# Substitutions in a nanobody directed at HPr

The target was the bacterial phosphocarrier protein HPr.

Target sequence: MAENIKDIEVEIKNADGLHMRPAMQFVDIASKYDSGITVSNGESTVDAKSIMQVTMLAATCGTRLQIHIEGEDAEDAAEDLRQLVEDKMFDEPAGAPSGDDGRNN

Starting nanobody, numbered sequentially along the chain: QVQLQESGGGLVQAGGSLRLSCAASGSTSTLDVMGWYRQAPGKEREFVAAIFIDGTTRYRDSVKGRFTISRDNAKNTVYLQMNSLKPEDTAVYYCAASLITRDGSSEYWGQGTQVTVSS

Predicted structure:
């Protein structure tokens, strides 16, 4: 069987972005899986299983991250990470910085 | 065993400058990323700046334009030039580094150096 590869894009939606606490949650989930997982903000690529590297991305609210997952459990890892970032928003308040739009998605 | 040693902290007046250095010893490999975190009393440790092995840099928004990170790969040393210092920059500054391997990454921390900015 060929190795599974999943590439997903997620958007940071919590107001404070990928500071230490959300980064720990991200790394905890990524570390549950055997797949190799890397995260890129379009300029830098880091090991998703390293708290230091993930926080050093300095991703803020609205930043889009590309997550590359390669391994037999790649699909499950991708869904868990997507849910954490976009659905749960790291269990933090959503970022609605000075928006005049009133949009509610 | 990689060990990180910070230097360059101290007391400075607002508007002043300091240059922090952090030398890594005990590594046979160039570290993949080096950077700085800081922690003020009663607050969580926070990211300040990072520089990757390819020269790419990242900064916390509140220091962007005032702080400049650089590295000397031959010396396995990272520097943080801190200009236009403000009282809110007062903290213990920690050097951090990571080495990425096939089995994952190894993370290293320094003991910290105090930076105090008086008004």
């Amino acid at each position: 069987m060929a190795e599974n590869i999943k590439d997903i894009e997620v958007e940071i939606k919590n107001a404070d972005g990928l500071h230490m606490r959300p980064a720990m949650q991200f790394v905890d989930i990524a570390s549950k899986y055997d797949s190799g997982i890397t995260v890129s903000n379009g300029e830098s690529t880091v090991d998703a299983k390293s708290i230091m590297q993930v926080t050093m991305l300095a991703a803020t609210c609205g930043t889009r991250l590309q997550i590359h997952i390669e391994g037999e459990d790649a699909e499950d890892a991708a869904e868990d990470l997507r849910q954490l970032v976009e659905d749960k928003m790291f269990d933090e308040p959503a970022g609605a910085p000075s928006g005049d739009d009133g949009r509610n998605n | 065993q990689v060990q990180l040693q910070e230097s360059g902290g101290g007391l400075v007046q607002a508007g002043g400058s300091l240059r922090l250095s952090c030398a890594a010893s005990g590594s046979t490999s160039t570290l993949d990323v080096m950077g700085w975190y800081r922690q003020a009393p009663g607050k969580e440790r926070e990211f300040v700046a990072a520089i990757f092995i390819d020269g790419t840099t990242r900064y916390r928004d509140s220091v962007k334009g005032r702080f400049t990170i650089s590295r000397d790969n031959a010396k396995n040393t990272v520097y943080l030039q801190m200009n236009s210092l403000k009282p809110e920059d007062t903290a213990v500054y920690y050097c951090a580094a990571s080495l990425i391997t096939r089995d994952g990454s190894s993370e290293y921390w320094g003991q910290g150096t105090q930076v105090t900015v008086s008004s």

All structures and outcomes described here are computed predictions, and none was tested by experiment.

Trial 1. The substitution E107D shortened a CDR3 glutamate that had hydrogen-bonded to target S50 and the M52 backbone while resting against M52. The binder was predicted to bind far better, and this variant became the current lead. D107 kept the S50 bond, packed against S50 and M52, and bonded to the backbone of target I51. Elsewhere, binder E44 and S105 gained hydrogen bonds to target H19 and Q53, respectively, while binder R58 lost its bond to target N41 and its packing against E43. Target I51 and M52 begin a helix, where exposed backbone amides favor a negative charge, and the shorter side chain probably placed its carboxylate there more comfortably.

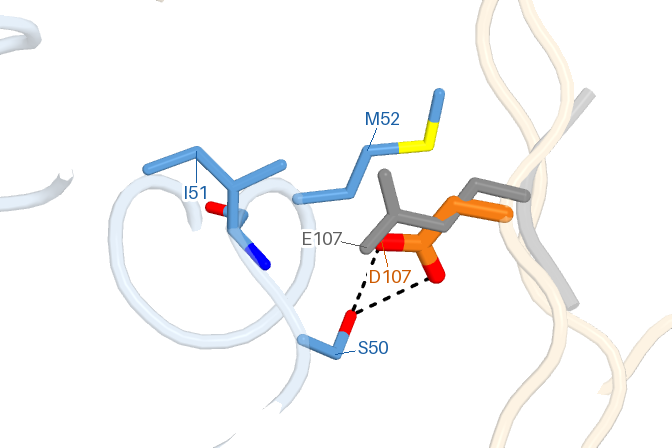
E107D beside target S50, I51 and M52, with the old side chain in gray, the new one in orange and target residues in blue. In every panel, a dashed line is a polar contact in that particular model; a bond that most other predictions lack is treated as absent in the text.

Trial 2. S98V+S105N replaced two CDR3 serines: S98 had lain against target Q53, and S105 had hydrogen-bonded to target D47 and Q53. The pair left the nanobody a far weaker binder in the model, with no reliable bound arrangement. Small hydroxyl side chains may suit this polar patch, although the effects of the two substitutions could not be separated.

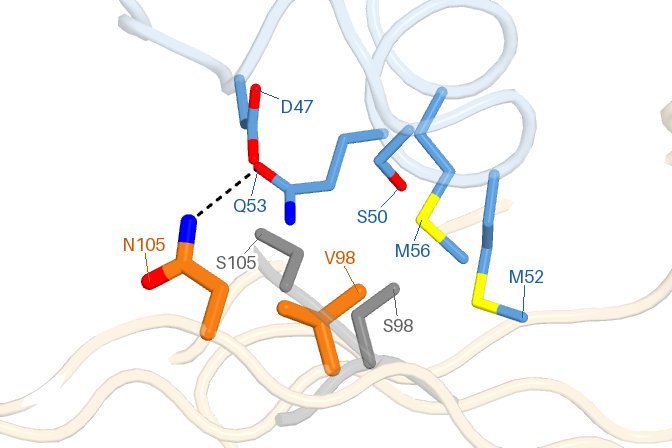
S98V+S105N with target D47, S50, M52, Q53 and M56.

Trial 3. G104L added a side chain to a CDR3 glycine that had only grazed target D47. It rendered the modelled binder much less sticky toward HPr. L104 found no lasting partner, and binder D107 lost its packing against target S50 and its bond to the I51 backbone. Glycine may have allowed a loop shape that held D107 in place.

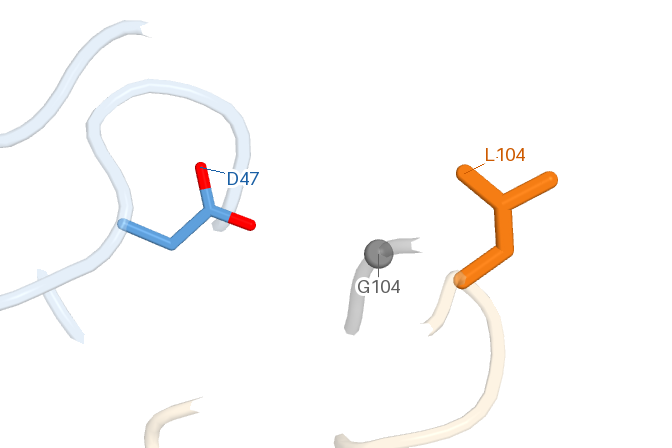
G104L near target D47.

Trial 4. A96W enlarged a CDR3 alanine that had packed against target M52. Carrying it, the binder was greatly impaired in predicted binding compared with the current lead. The complex could not be modelled with confidence, probably because an indole ring needed the space occupied by the methionine.

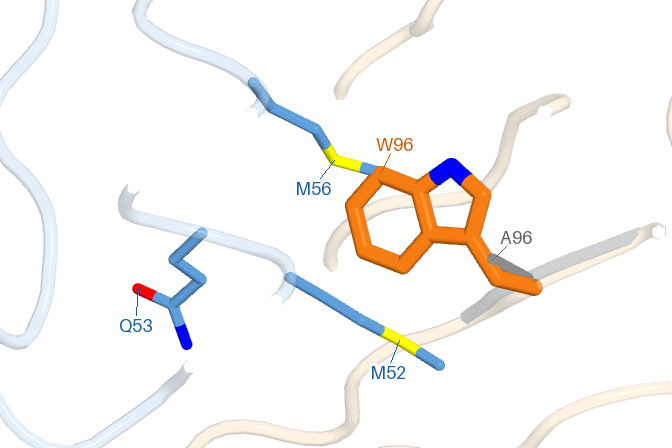
A96W superimposed on the earlier design's pose, with target M52, Q53 and M56.

Trial 5. T56H+I100N altered a CDR2 threonine that had brushed target S44 and a CDR3 isoleucine that had leaned on target Q53. Relative to the current lead, the pair made the computed interaction neither appreciably stronger nor weaker, and it was not kept. H56 stayed at the margin, while N100 and binder S98 formed hydrogen bonds to Q53 and binder S105 lost one. Binder V33 gained packing against target M52, whereas binder D107 lost it and binder Y37 lost contact with target M56. These gains and losses may have roughly cancelled.

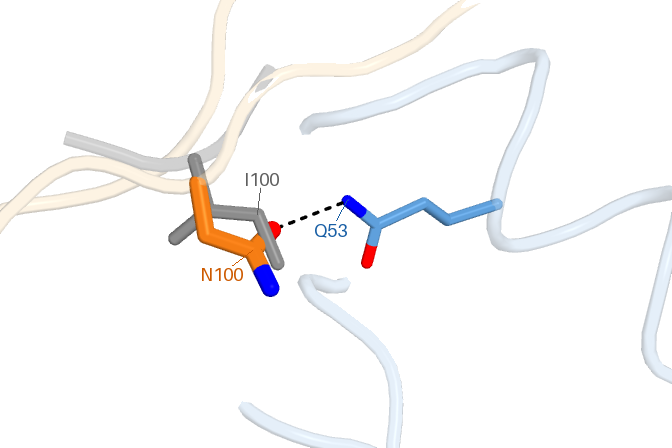
I100N beside target Q53.

Trial 6. D107I replaced the aspartate that had bonded to target S50 and the I51 backbone. What it produced was far weaker predicted binding. No dependable complex emerged, plausibly because isoleucine cannot accept hydrogen bonds at the start of the target helix.

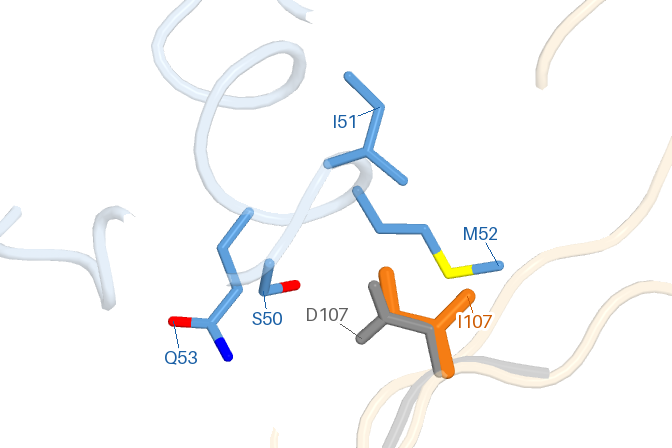
D107I superimposed on the earlier design's pose, with target S50, I51, M52 and Q53.

Trial 7. F52R+D107I combined the same loss of aspartate with a change to a CDR2 phenylalanine that had scarcely reached target S44. With both, the binder was expected to bind far worse than the current lead, and its placement on HPr was uncertain. D107I alone had been enough for such a loss, so little could be learned about arginine at position 52.

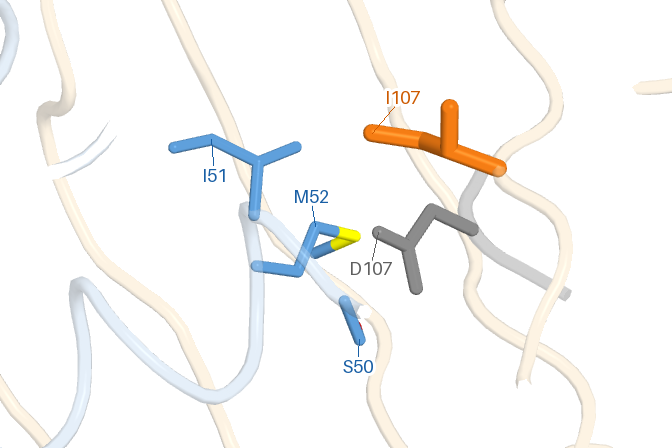
D107I with target S50, I51 and M52.

Trial 8. D107N exchanged the carboxylate facing target S50, I51 and M52 for an amide of similar size. This left the nanobody a much weaker predicted binder, without a well-defined complex. Because asparagine preserves shape and polarity, the result suggested that the negative charge, or its two acceptor oxygens, mattered at this helix end.

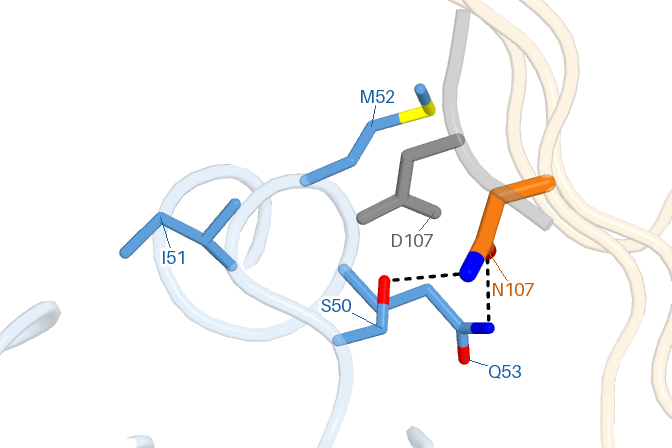
D107N with target S50, I51, M52 and Q53.

Trial 9. F52L placed a smaller aliphatic residue in CDR2, where phenylalanine had made only glancing contact with target S44. In the model it rendered the binder stickier toward HPr, and it joined E107D in the current lead. L52 packed against target M56. Binder V33 and F47 gained contacts with target M52 and T55, respectively, and binder S98 bonded to target Q53, although binder Y37 lost contact with M56 and binder W109 with M52. Leucine probably fitted the hydrophobic surroundings of M56 better than the flat ring had.

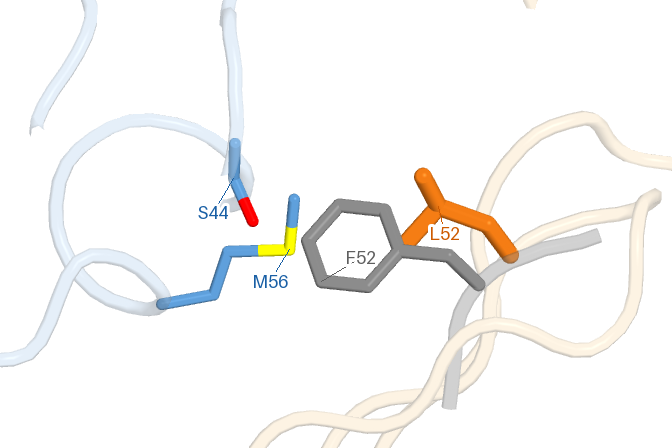
F52L with target S44 and M56.

Trial 10. I100L moved the branch point of a CDR3 side chain that touched target Q53 only lightly in the current lead. Carrying it, the binder was severely impaired in computed binding. L100 met Q53 just as lightly, binder S105 gained a backbone hydrogen bond to target D47, and binder Y37 lost its packing against target M20. These small shifts did not explain so large an effect.

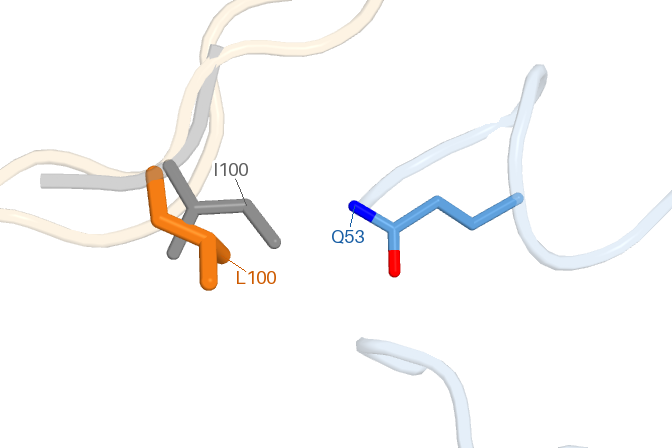
I100L beside target Q53.

Trial 11. D103E lengthened a CDR3 aspartate that had no persistent contact with HPr. Relative to the current lead, the predicted interaction was about equally strong, and the substitution was not carried forward. E103 likewise made no stable contact, consistent with tolerance of a conservative change away from the interface.

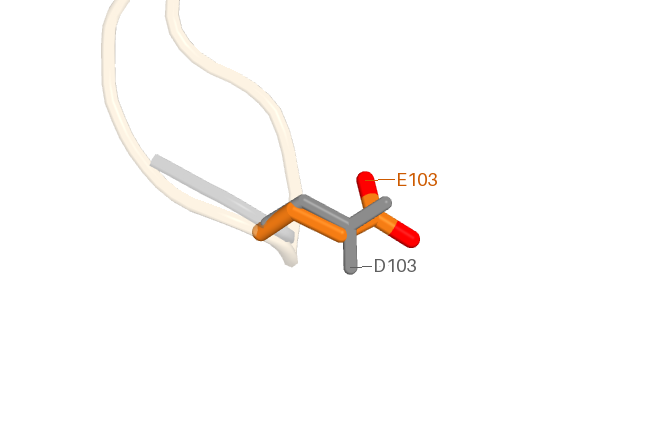
D103E, with no target residue near enough to be drawn.

Trial 12. G35R introduced a long, charged side chain at a CDR1 glycine that had just reached target M52. The result was much weaker modelled binding, and the binder could not be placed reliably. The absence of a side chain had probably left room for the methionine, which arginine would crowd.

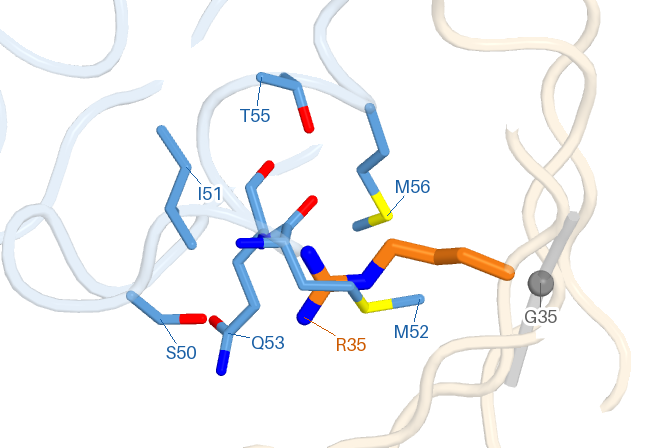
G35R superimposed on the earlier design's pose, with target S50, I51, M52, Q53, T55 and M56.

Trial 13. D107W replaced the aspartate that by now bonded to target S50 and to the backbones of both I51 and M52. Given tryptophan here, the binder was predicted to bind far worse. No trustworthy complex was obtained. As with isoleucine and asparagine, loss of the carboxylate was the likely cause, perhaps compounded by bulk.

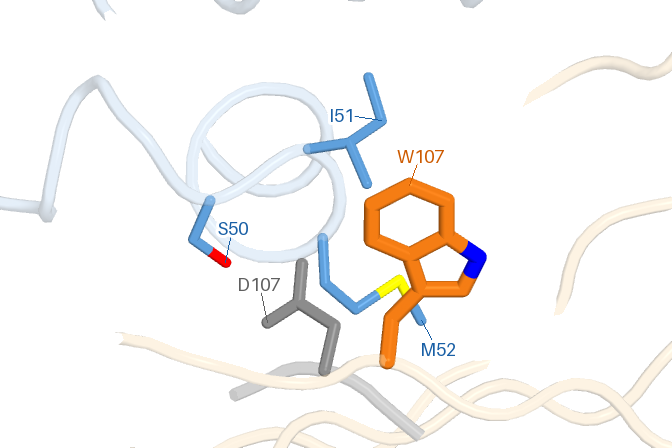
D107W with target S50, I51 and M52.

Trial 14. D107N was tried again, this time on the lead containing F52L, neutralizing the partner of target S50 and the I51 and M52 backbones. It left the nanobody a far weaker binder by prediction, with no settled position on HPr. The added packing around target M56 apparently could not compensate for the missing carboxylate.

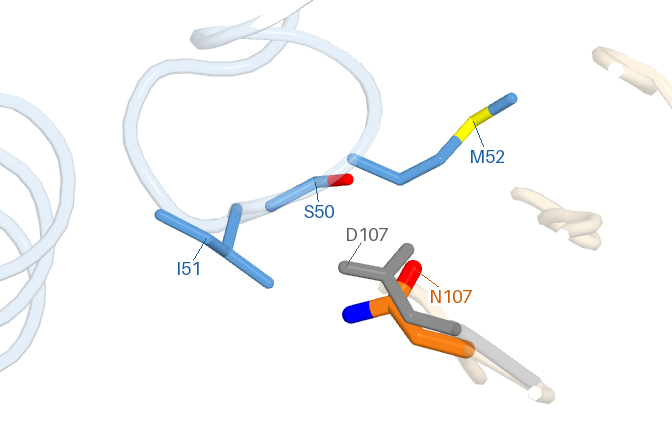
D107N superimposed on the earlier design's pose, with target S50, I51 and M52.

Trial 15. A96Y put a phenol ring on the CDR3 alanine that had sat against target M52. It rendered the binder far less sticky in the model, and the geometry of the complex was uncertain. Together with A96W, this suggested that there was too little room beside the methionine for an aromatic ring.

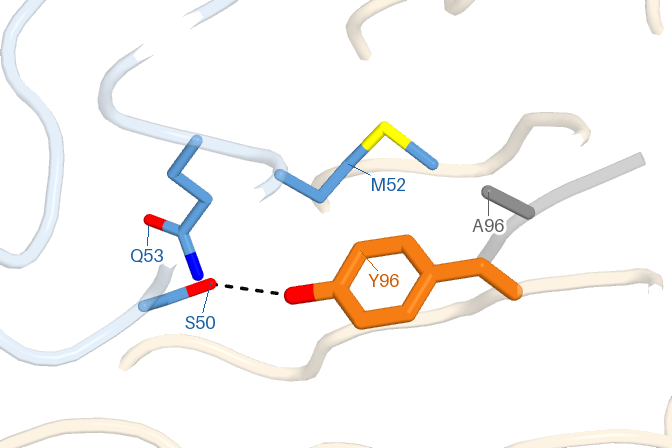
A96Y with target S50, M52 and Q53.

Trial 16. S29F+R58N changed a CDR1 serine with no regular target contact and a CDR2 arginine that had formed a salt bridge with target E43 and bonded to the M56 and L57 backbones. Carrying both, the binder was improved in predicted binding and became the current lead. N58 kept the backbone bonds without the salt bridge, F29 did not engage HPr, and binder S105 gained packing against target D47. A shorter side chain may have made those bonds with less loss of flexibility, but neither substitution was tried alone, so neither could be given the credit.

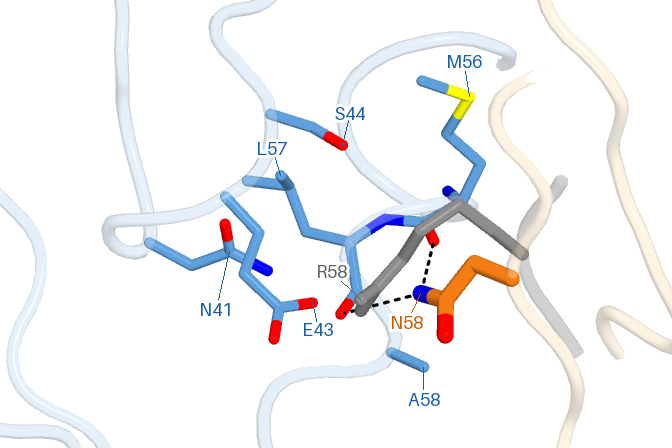
R58N with target N41, E43, S44, M56, L57 and A58.

The best design overall carried S29F+F52L+R58N+E107D. Its complex was modelled with confidence, and it was predicted to bind far better than the starting nanobody.

Final sequence: QVQLQESGGGLVQAGGSLRLSCAASGSTFTLDVMGWYRQAPGKEREFVAAILIDGTTNYRDSVKGRFTISRDNAKNTVYLQMNSLKPEDTAVYYCAASLITRDGSSDYWGQGTQVTVSS

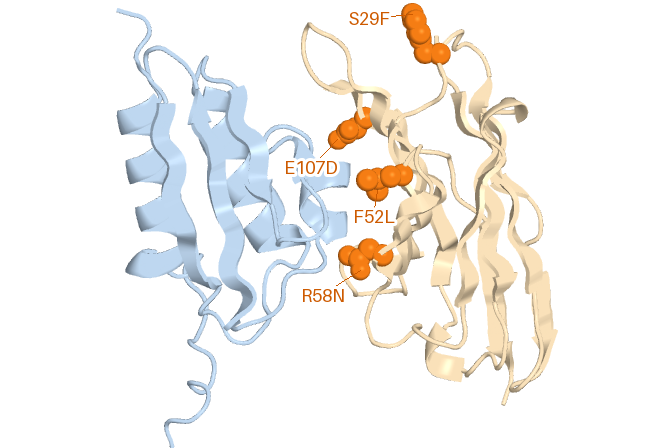
The final complex, with HPr in pale blue, the binder in pale orange and the side chains that differ from the start as orange spheres.

The predictions favored a binder that caps the start of the target helix and encloses its methionines. Aspartate at binder position 107 best served target S50 and the I51 and M52 backbones. Binder V33, Y37 and A96 surrounded target M52, while binder V33, F47, A50 and L52 surrounded target M56, with leucine preferred to phenylalanine at position 52. In the framework, Y37 also hydrogen-bonded to target T55, E44 engaged target H19 and the M20 and R21 backbones, and R45 lay against M20, although none of these was varied. Compact polar residues suited the edges, with binder N58 bonding to the target M56 and L57 backbones, binder S98 to target Q53, and binder S105 to target D47 and Q53.

The predictions argued against removing the carboxylate at binder position 107, adding bulk at G35, A96 or G104, replacing S98 and S105 together with valine and asparagine, and exchanging I100 for leucine.